Mutational analysis of a nanobody modelled against a PemK/MazF family toxin

The target is a PemK/MazF family toxin of a type II toxin-antitoxin system from a Deltaproteobacteria bacterium, possibly one domain of it: MPVGVPRRWHVYVVDREPRVGTKPGKQRPCLAIQPVEFGEAGLRSTVVLPTTTRLVRGEAFPLRVRVPAGVCRLAKDSDILIDQILARDNDLFRKDLGILPEGLQQEVRSALTEFLDLA

The starting binder is a 116-residue nanobody (VHH): EVQLQASGGGLVQAGGSLRLSCAASRSIDILRVMGWYRQAPGKQRELVASIYSNGVMDYPDSVKGRFAISRDNAENTVYLQMNSLKPEDTAVYYCNTRDRSQRAFWGQGTQVTVSS

The target site combines loops (R57 to F61, P68 to V71, R73, A75 and P101), strand residues (R64 to R66 and D77) and a helical stretch within E102 to E107. Numbering is sequential along each chain and follows no antibody scheme. All structures and binding effects described here are computed, not measured. Each candidate is made from and compared with the reference, the best design so far. The first reference is the starting nanobody, which has no reliably modelled placement on the toxin.

1. The first candidate carries S101G in CDR3, where the serine has no assignable contacts. It is a poorer predicted binder, and its placement is equally uncertain. Glycine may loosen the loop, but no contacts are available to test that explanation.

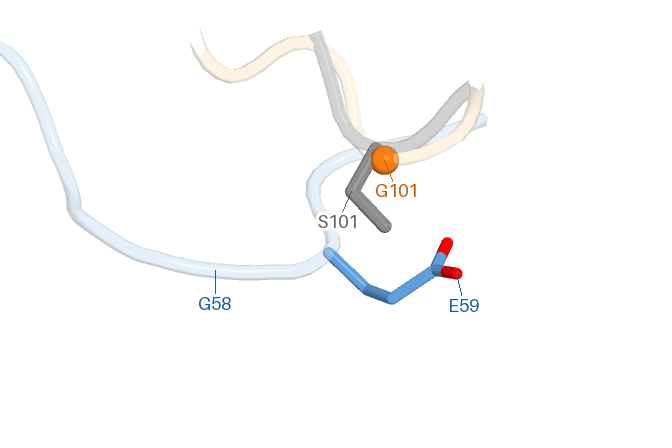
S101G near target G58 and E59, with the old side chain in gray, the new in orange and target residues in blue. Dashes in these pictures mark polar contacts in a single prediction; the text goes by what most predictions agree on, which may be fewer bonds.

2. R32K/V56I/R98K/Q102L alters all three CDRs, again at positions without known partners. The predicted effect is negative. No dependable complex emerges, so the four mutations cannot be judged separately.

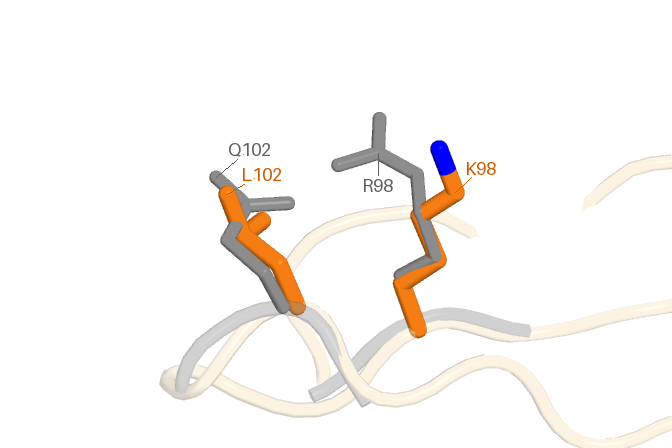
Q102L and R98K, with the old binder laid onto the new pose and no target residue near enough to draw.

3. R103N replaces a CDR3 arginine, whose contacts are likewise undefined, with a short neutral amide. The candidate is a better predicted binder and becomes the reference. A credible complex now appears, with binder N103 lightly touching target R57, G58 and R66. An arginine so near two target arginines would probably be repelled, which may explain the gain.

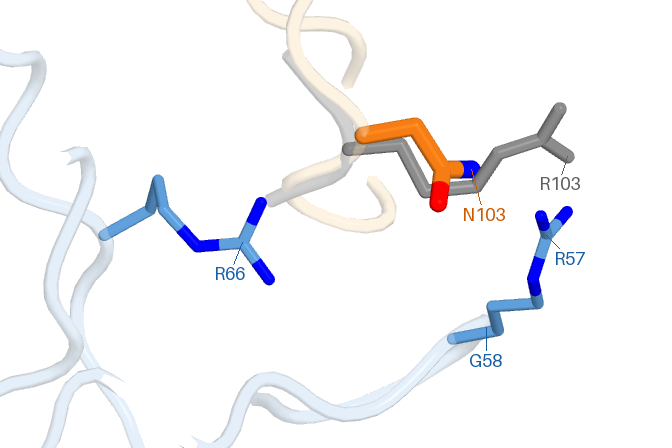
R103N beside target R57, G58 and R66.

4. V56L/D58Q/N96L/R98G spans CDR2 and CDR3. Binder V56 grazes target G103 and Q106, while binder D58 rests against target P101 and E102 and hydrogen-bonds to the backbone of E102 and G103. Binder N96 contacts target P68, and binder R98 lies against target R66 and forms a salt bridge with E107. The combination is predicted to be severely damaging, and the placement becomes unreliable. Removing the aspartate and the salt bridge are both plausible causes.

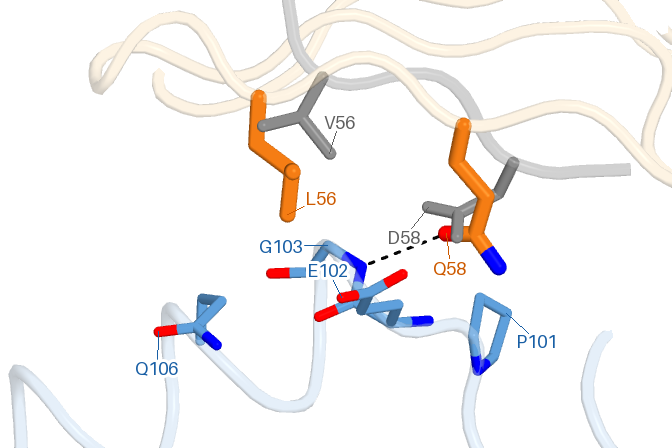
D58Q and V56L with target P101, E102, G103 and Q106.

5. Y52K/R98N changes two partners of target E107: the salt-bridging arginine and a CDR2 tyrosine. Binder Y52 lies against target G103 and E107, hydrogen-bonding to E107 and to the backbone of L104. The candidate is a much poorer predicted binder, with no well-defined complex. A lysine at 52 apparently cannot make up for the lost ring and arginine.

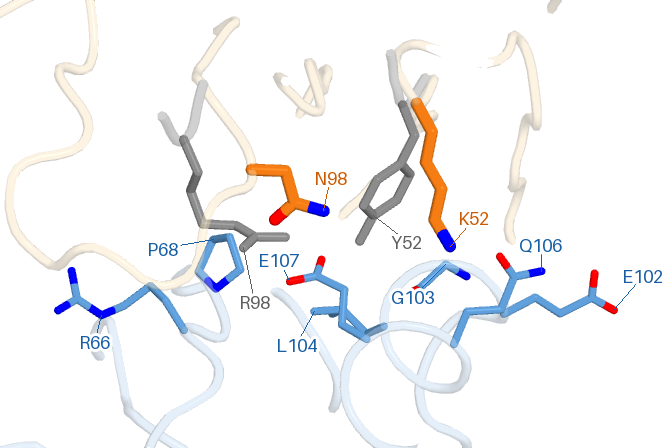
Y52K and R98N laid onto the earlier pose, with target R66, P68, G103, L104 and E107.

6. Y52F removes only the hydroxyl through which the binder tyrosine bonds to target L104 and E107. The predicted effect is strongly negative, and the binding mode is no longer resolved. Since the ring remains, the hydroxyl's hydrogen bonds seem to be central to this position.

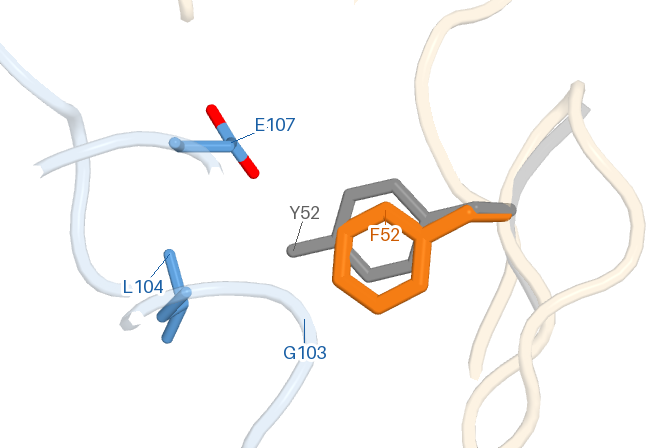
Y52F laid onto the earlier pose, with target G103, L104 and E107.

7. Q102Y/A104D lies in CDR3. Binder Q102 contacts target R66, bonds to it through its own backbone and also hydrogen-bonds to E107; binder A104 only brushes target R66 and D77. The pair is predicted to be highly damaging and leaves no trustworthy complex. Tyrosine may be too bulky for the glutamine's place, and the new aspartate may be repelled by target D77.

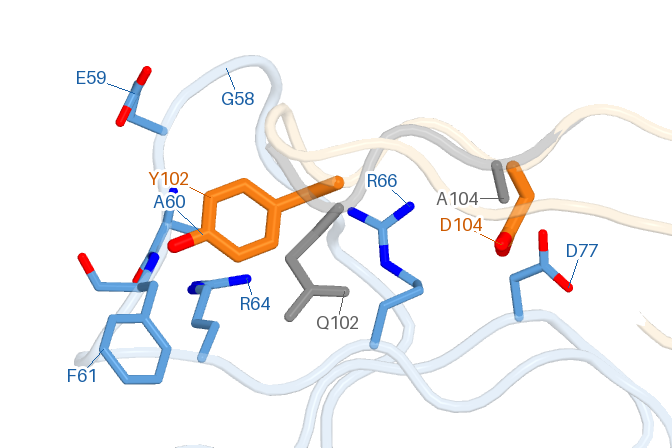
Q102Y and A104D laid onto the earlier pose, with target residues including F61, R66 and D77.

8. Y52K is now made alone, replacing the ring that covers target G103 and E107 while keeping binder R98. This is a far poorer predicted binder, again without a settled placement. Although lysine complements the charge of target E107, the site appears to need a hydroxyl held on a rigid ring.

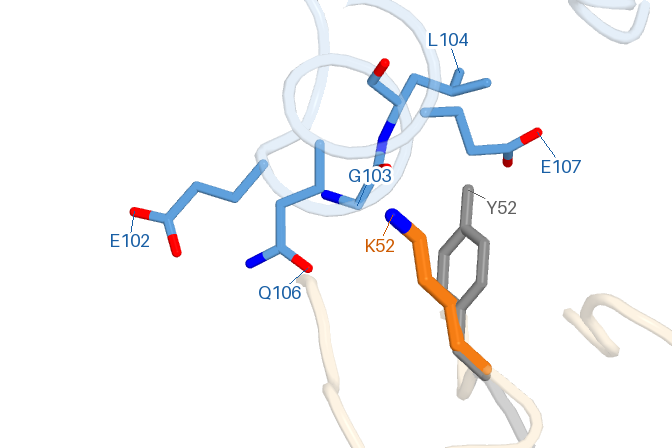
Y52K laid onto the earlier pose, with target E102, G103, L104, Q106 and E107.

9. Y52W/N96F/Q102N/N103Q changes the binder residues that meet, respectively, the target helix, P68, R66 with E107, and the loop at R57 and G58. The predicted effect is sharply negative, with no reliable contacts remaining. Loss of the tyrosine hydroxyl could suffice, so little is learned about the other mutations.

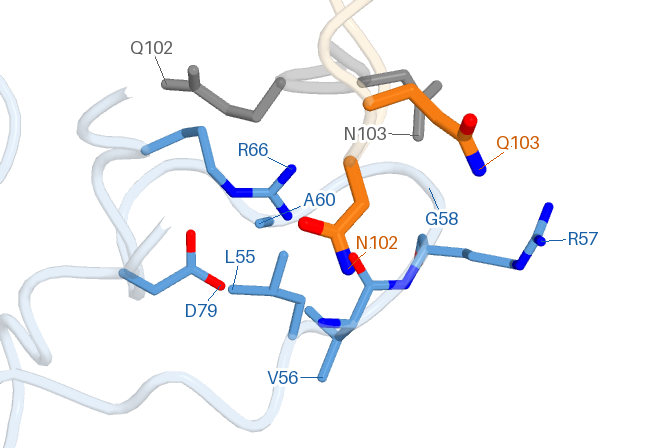
Q102N and N103Q laid onto the earlier pose, with target residues including R57, G58, A60 and R66.

10. In R32I/V56I/M57I/R98K, binder R32 and V56 start with only glancing contacts, the former to target E107 and the latter to G103 and Q106. Binder M57 has no steady partner, and R98 meets target R66 and E107. The candidate is a much better predicted binder and becomes the reference. Binder I56 now sits firmly against target E102, G103 and Q106, and K98 keeps the salt bridge while adding a hydrogen bond to the backbone of target R66. Binder I32 still just grazes the target, and I57 has no steady contact. Nearby, binder S101 gains a backbone-to-backbone bond with target A60, while binder Q102 reaches target V65 and bonds to the R66 backbone. Fuller packing and a better seated CDR3 are likely reasons, but no mutation is isolated. V56I and R98K were also in candidate 2, so any benefit from them depends on context.

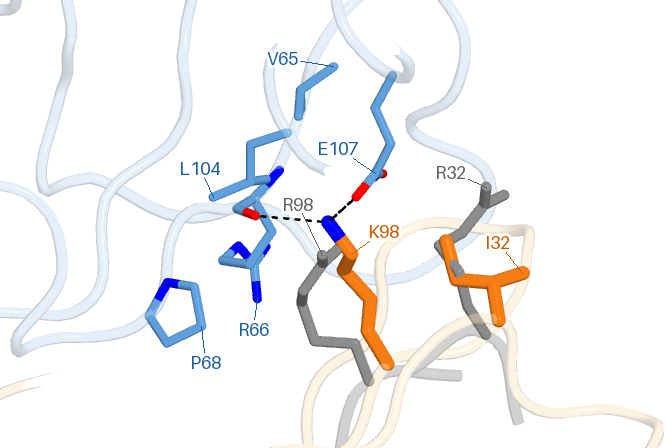
R98K and R32I with target V65, R66, P68, L104 and E107.

11. D58E/S101G lengthens the binder aspartate that bonds to the backbone of target E102 and G103. It also removes the side chain of binder S101, which touches and hydrogen-bonds to target E59. The result is predicted to be very damaging, and the complex loses definition. Aspartate is well suited to accepting backbone hydrogen bonds at the start of a helix, and glutamate may overshoot, although the glycine could contribute.

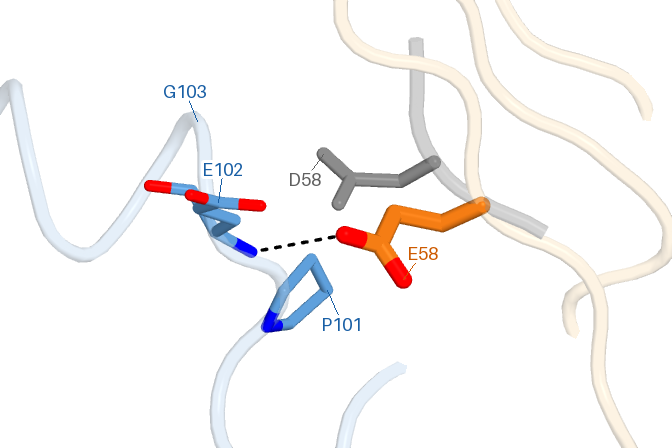
D58E with target P101, E102 and G103.

12. L31F/S53D/I56V/K98R changes binder L31 and S53, neither in steady contact, and reverts I56 on the target helix and K98 at target R66 and E107. A much poorer predicted binder results, with no dependable placement. The reversions may undo recent gains, but V56 and R98 supported a complex in candidate 3, so the other mutations may share responsibility.

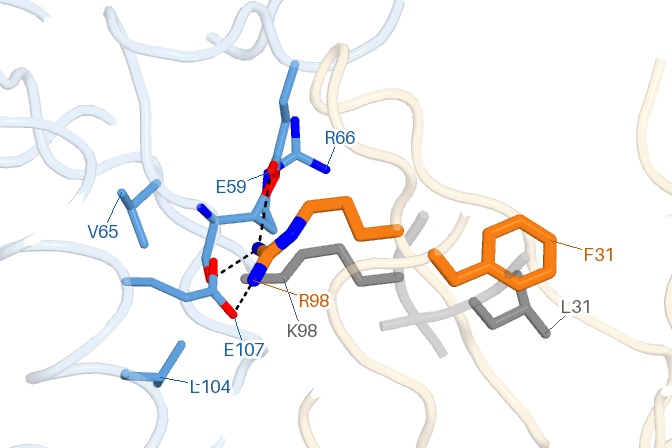
K98R and L31F with target E59, V65, R66, L104 and E107.

13. I32A/D58N/N96S/S101T affects the binder's light contact with target E107, its bonds to the start of the helix, and its contacts with target P68, E59 and A60. The predicted effect is heavily negative, and the binding mode becomes uncertain. Asparagine keeps the size of aspartate but lacks its charge, which may matter at the partially positive end of a helix.

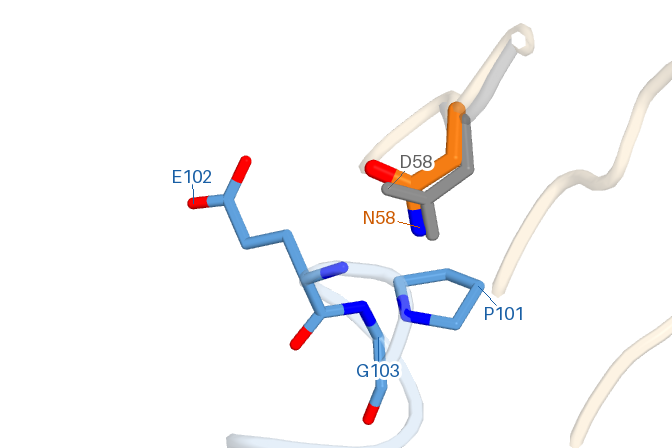
D58N laid onto the earlier pose, with target P101, E102 and G103.

14. D58S/N96I shortens the binder residue at target P101 to G103 and puts a branched hydrocarbon in place of the amide against target P68. It is predicted to be severely damaging, with no credible complex. Serine may not reproduce the carboxylate's bonds, though the isoleucine cannot be excluded as a cause.

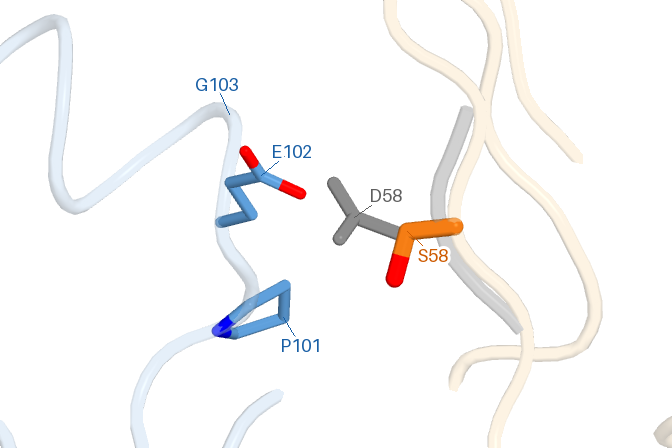
D58S laid onto the earlier pose, with target P101, E102 and G103.

15. Y52A/R100P strips away the binder ring at target G103 and E107 and replaces a CDR3 arginine that only skims target F61. The candidate is a far poorer predicted binder and cannot be placed reliably. This agrees with the earlier tyrosine replacements, and proline may additionally distort the loop.

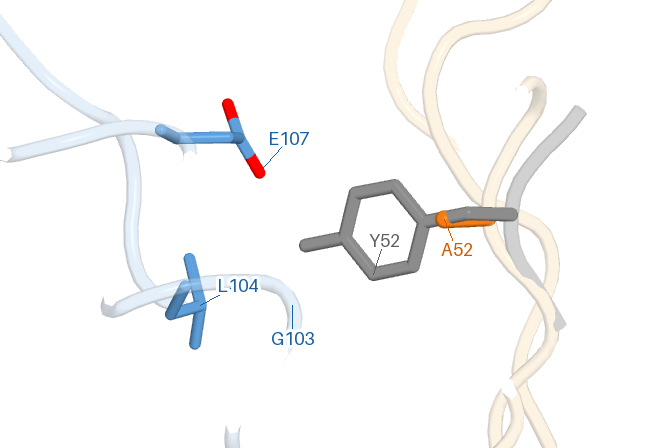
Y52A laid onto the earlier pose, with target G103, L104 and E107.

16. D58E/K98M extends the binder acid at target E102 and G103 and removes the amine that bonds to target R66 and E107. The predicted effect is strongly negative, leaving the contacts undefined. Methionine resembles lysine in shape but cannot form its salt bridge; the longer acid is an equally possible cause.

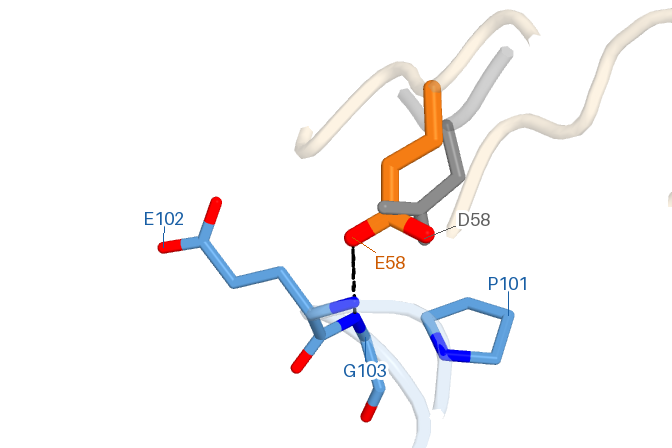
D58E with target P101, E102 and G103.

17. D58S/R100N/S101W/N103A changes the binder aspartate at the helix and the CDR3 residues facing target F61, E59 and G58. In the reference, binder N103 hydrogen-bonds to the G58 backbone. These mutations are predicted to be highly damaging, and no firm placement survives. Lost hydrogen bonds and crowding by tryptophan could each be responsible.

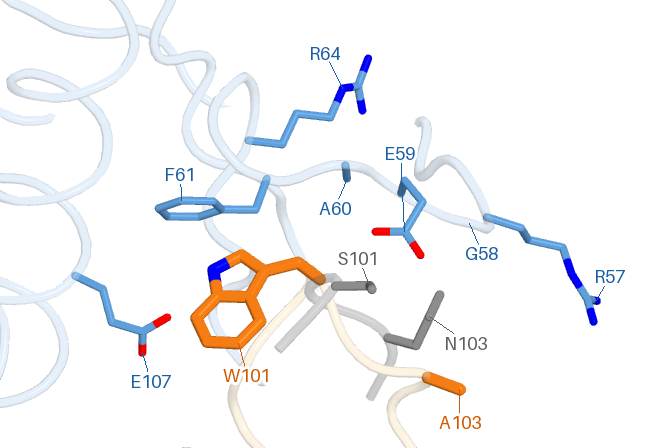
S101W and N103A laid onto the earlier pose, with target residues including G58, E59, A60 and F61.

18. I30S makes a CDR1 residue with no steady target contact small and polar. The candidate is a much poorer predicted binder, without a reliable complex. The contacts do not explain this; the isoleucine may support the nanobody's own loop structure.

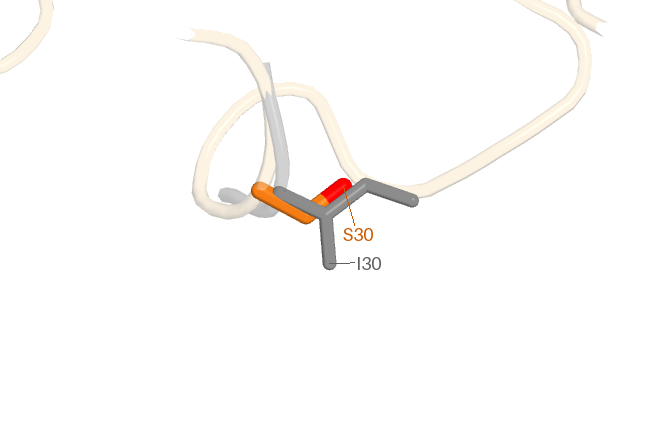
I30S laid onto the earlier pose, with no target residue near enough to draw.

19. S101G/A104L removes the binder serine side chain that bonds to target E59 and enlarges the binder alanine lying against target R66. The pair is predicted to be advantageous and becomes the reference. Binder G101 loses E59 but retains the backbone bond to target A60, while binder L104 covers target R66, P68 and D77. Binder Y37 gains contact with target G70, and binder N96 leaves target P68. The leucine's broader packing is a plausible reason, especially as S101G accompanied losses in candidates 1 and 11, but leucine is never tested alone.

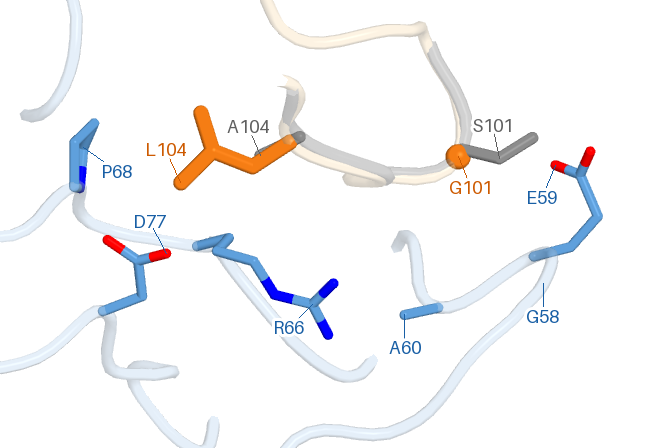
S101G and A104L with target G58, E59, A60, R66, P68 and D77.

Candidate 19 is the best design overall and a far better predicted binder than the start, with a confidently modelled interface. It carries R32I/V56I/M57I/R98K/S101G/R103N/A104L and has the sequence: EVQLQASGGGLVQAGGSLRLSCAASRSIDILIVMGWYRQAPGKQRELVASIYSNGIIDYPDSVKGRFAISRDNAENTVYLQMNSLKPEDTAVYYCNTKDRGQNLFWGQGTQVTVSS

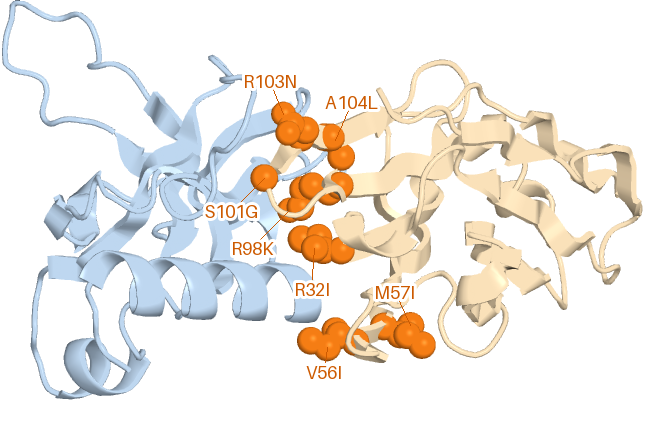
The final complex, with the target in pale blue, the binder in pale orange and side chains that differ from the start as orange spheres.

The predictions favor a binder that grips both the target helix and the adjoining strand and loops. At the helix, the clearest requirement is tyrosine at binder position 52, with its hydroxyl bonded to target E107. That glutamate also engages binder K98 and Q102, a cation and an amide that both bond to the backbone of target R66, and it contacts binder I32. Isoleucine at binder 56 supplies packing along the helix. Aspartate appears preferred at binder 58 despite the nearby negative charge of target E102, although it is only ever replaced alongside other mutations.

Along CDR3, the models favor a small residue at 101 with its backbone bonded to target A60, neutral asparagine at 103 bonded to the target G58 backbone, and leucine at 104 over target R66, P68 and D77. Unmutated framework residues complete the interface: binder Y37 meets target P68, G70 and V71, binder Q44 bonds to the backbone of target R73, binder L47 engages target G70 and P101, and binder W106 meets target P68 and D77. The predictions argue against losing the tyrosine hydroxyl at binder 52, placing arginine at 103 or trading I30 for serine and, less conclusively, against altering D58, neutralizing position 98 or putting an acid at 104.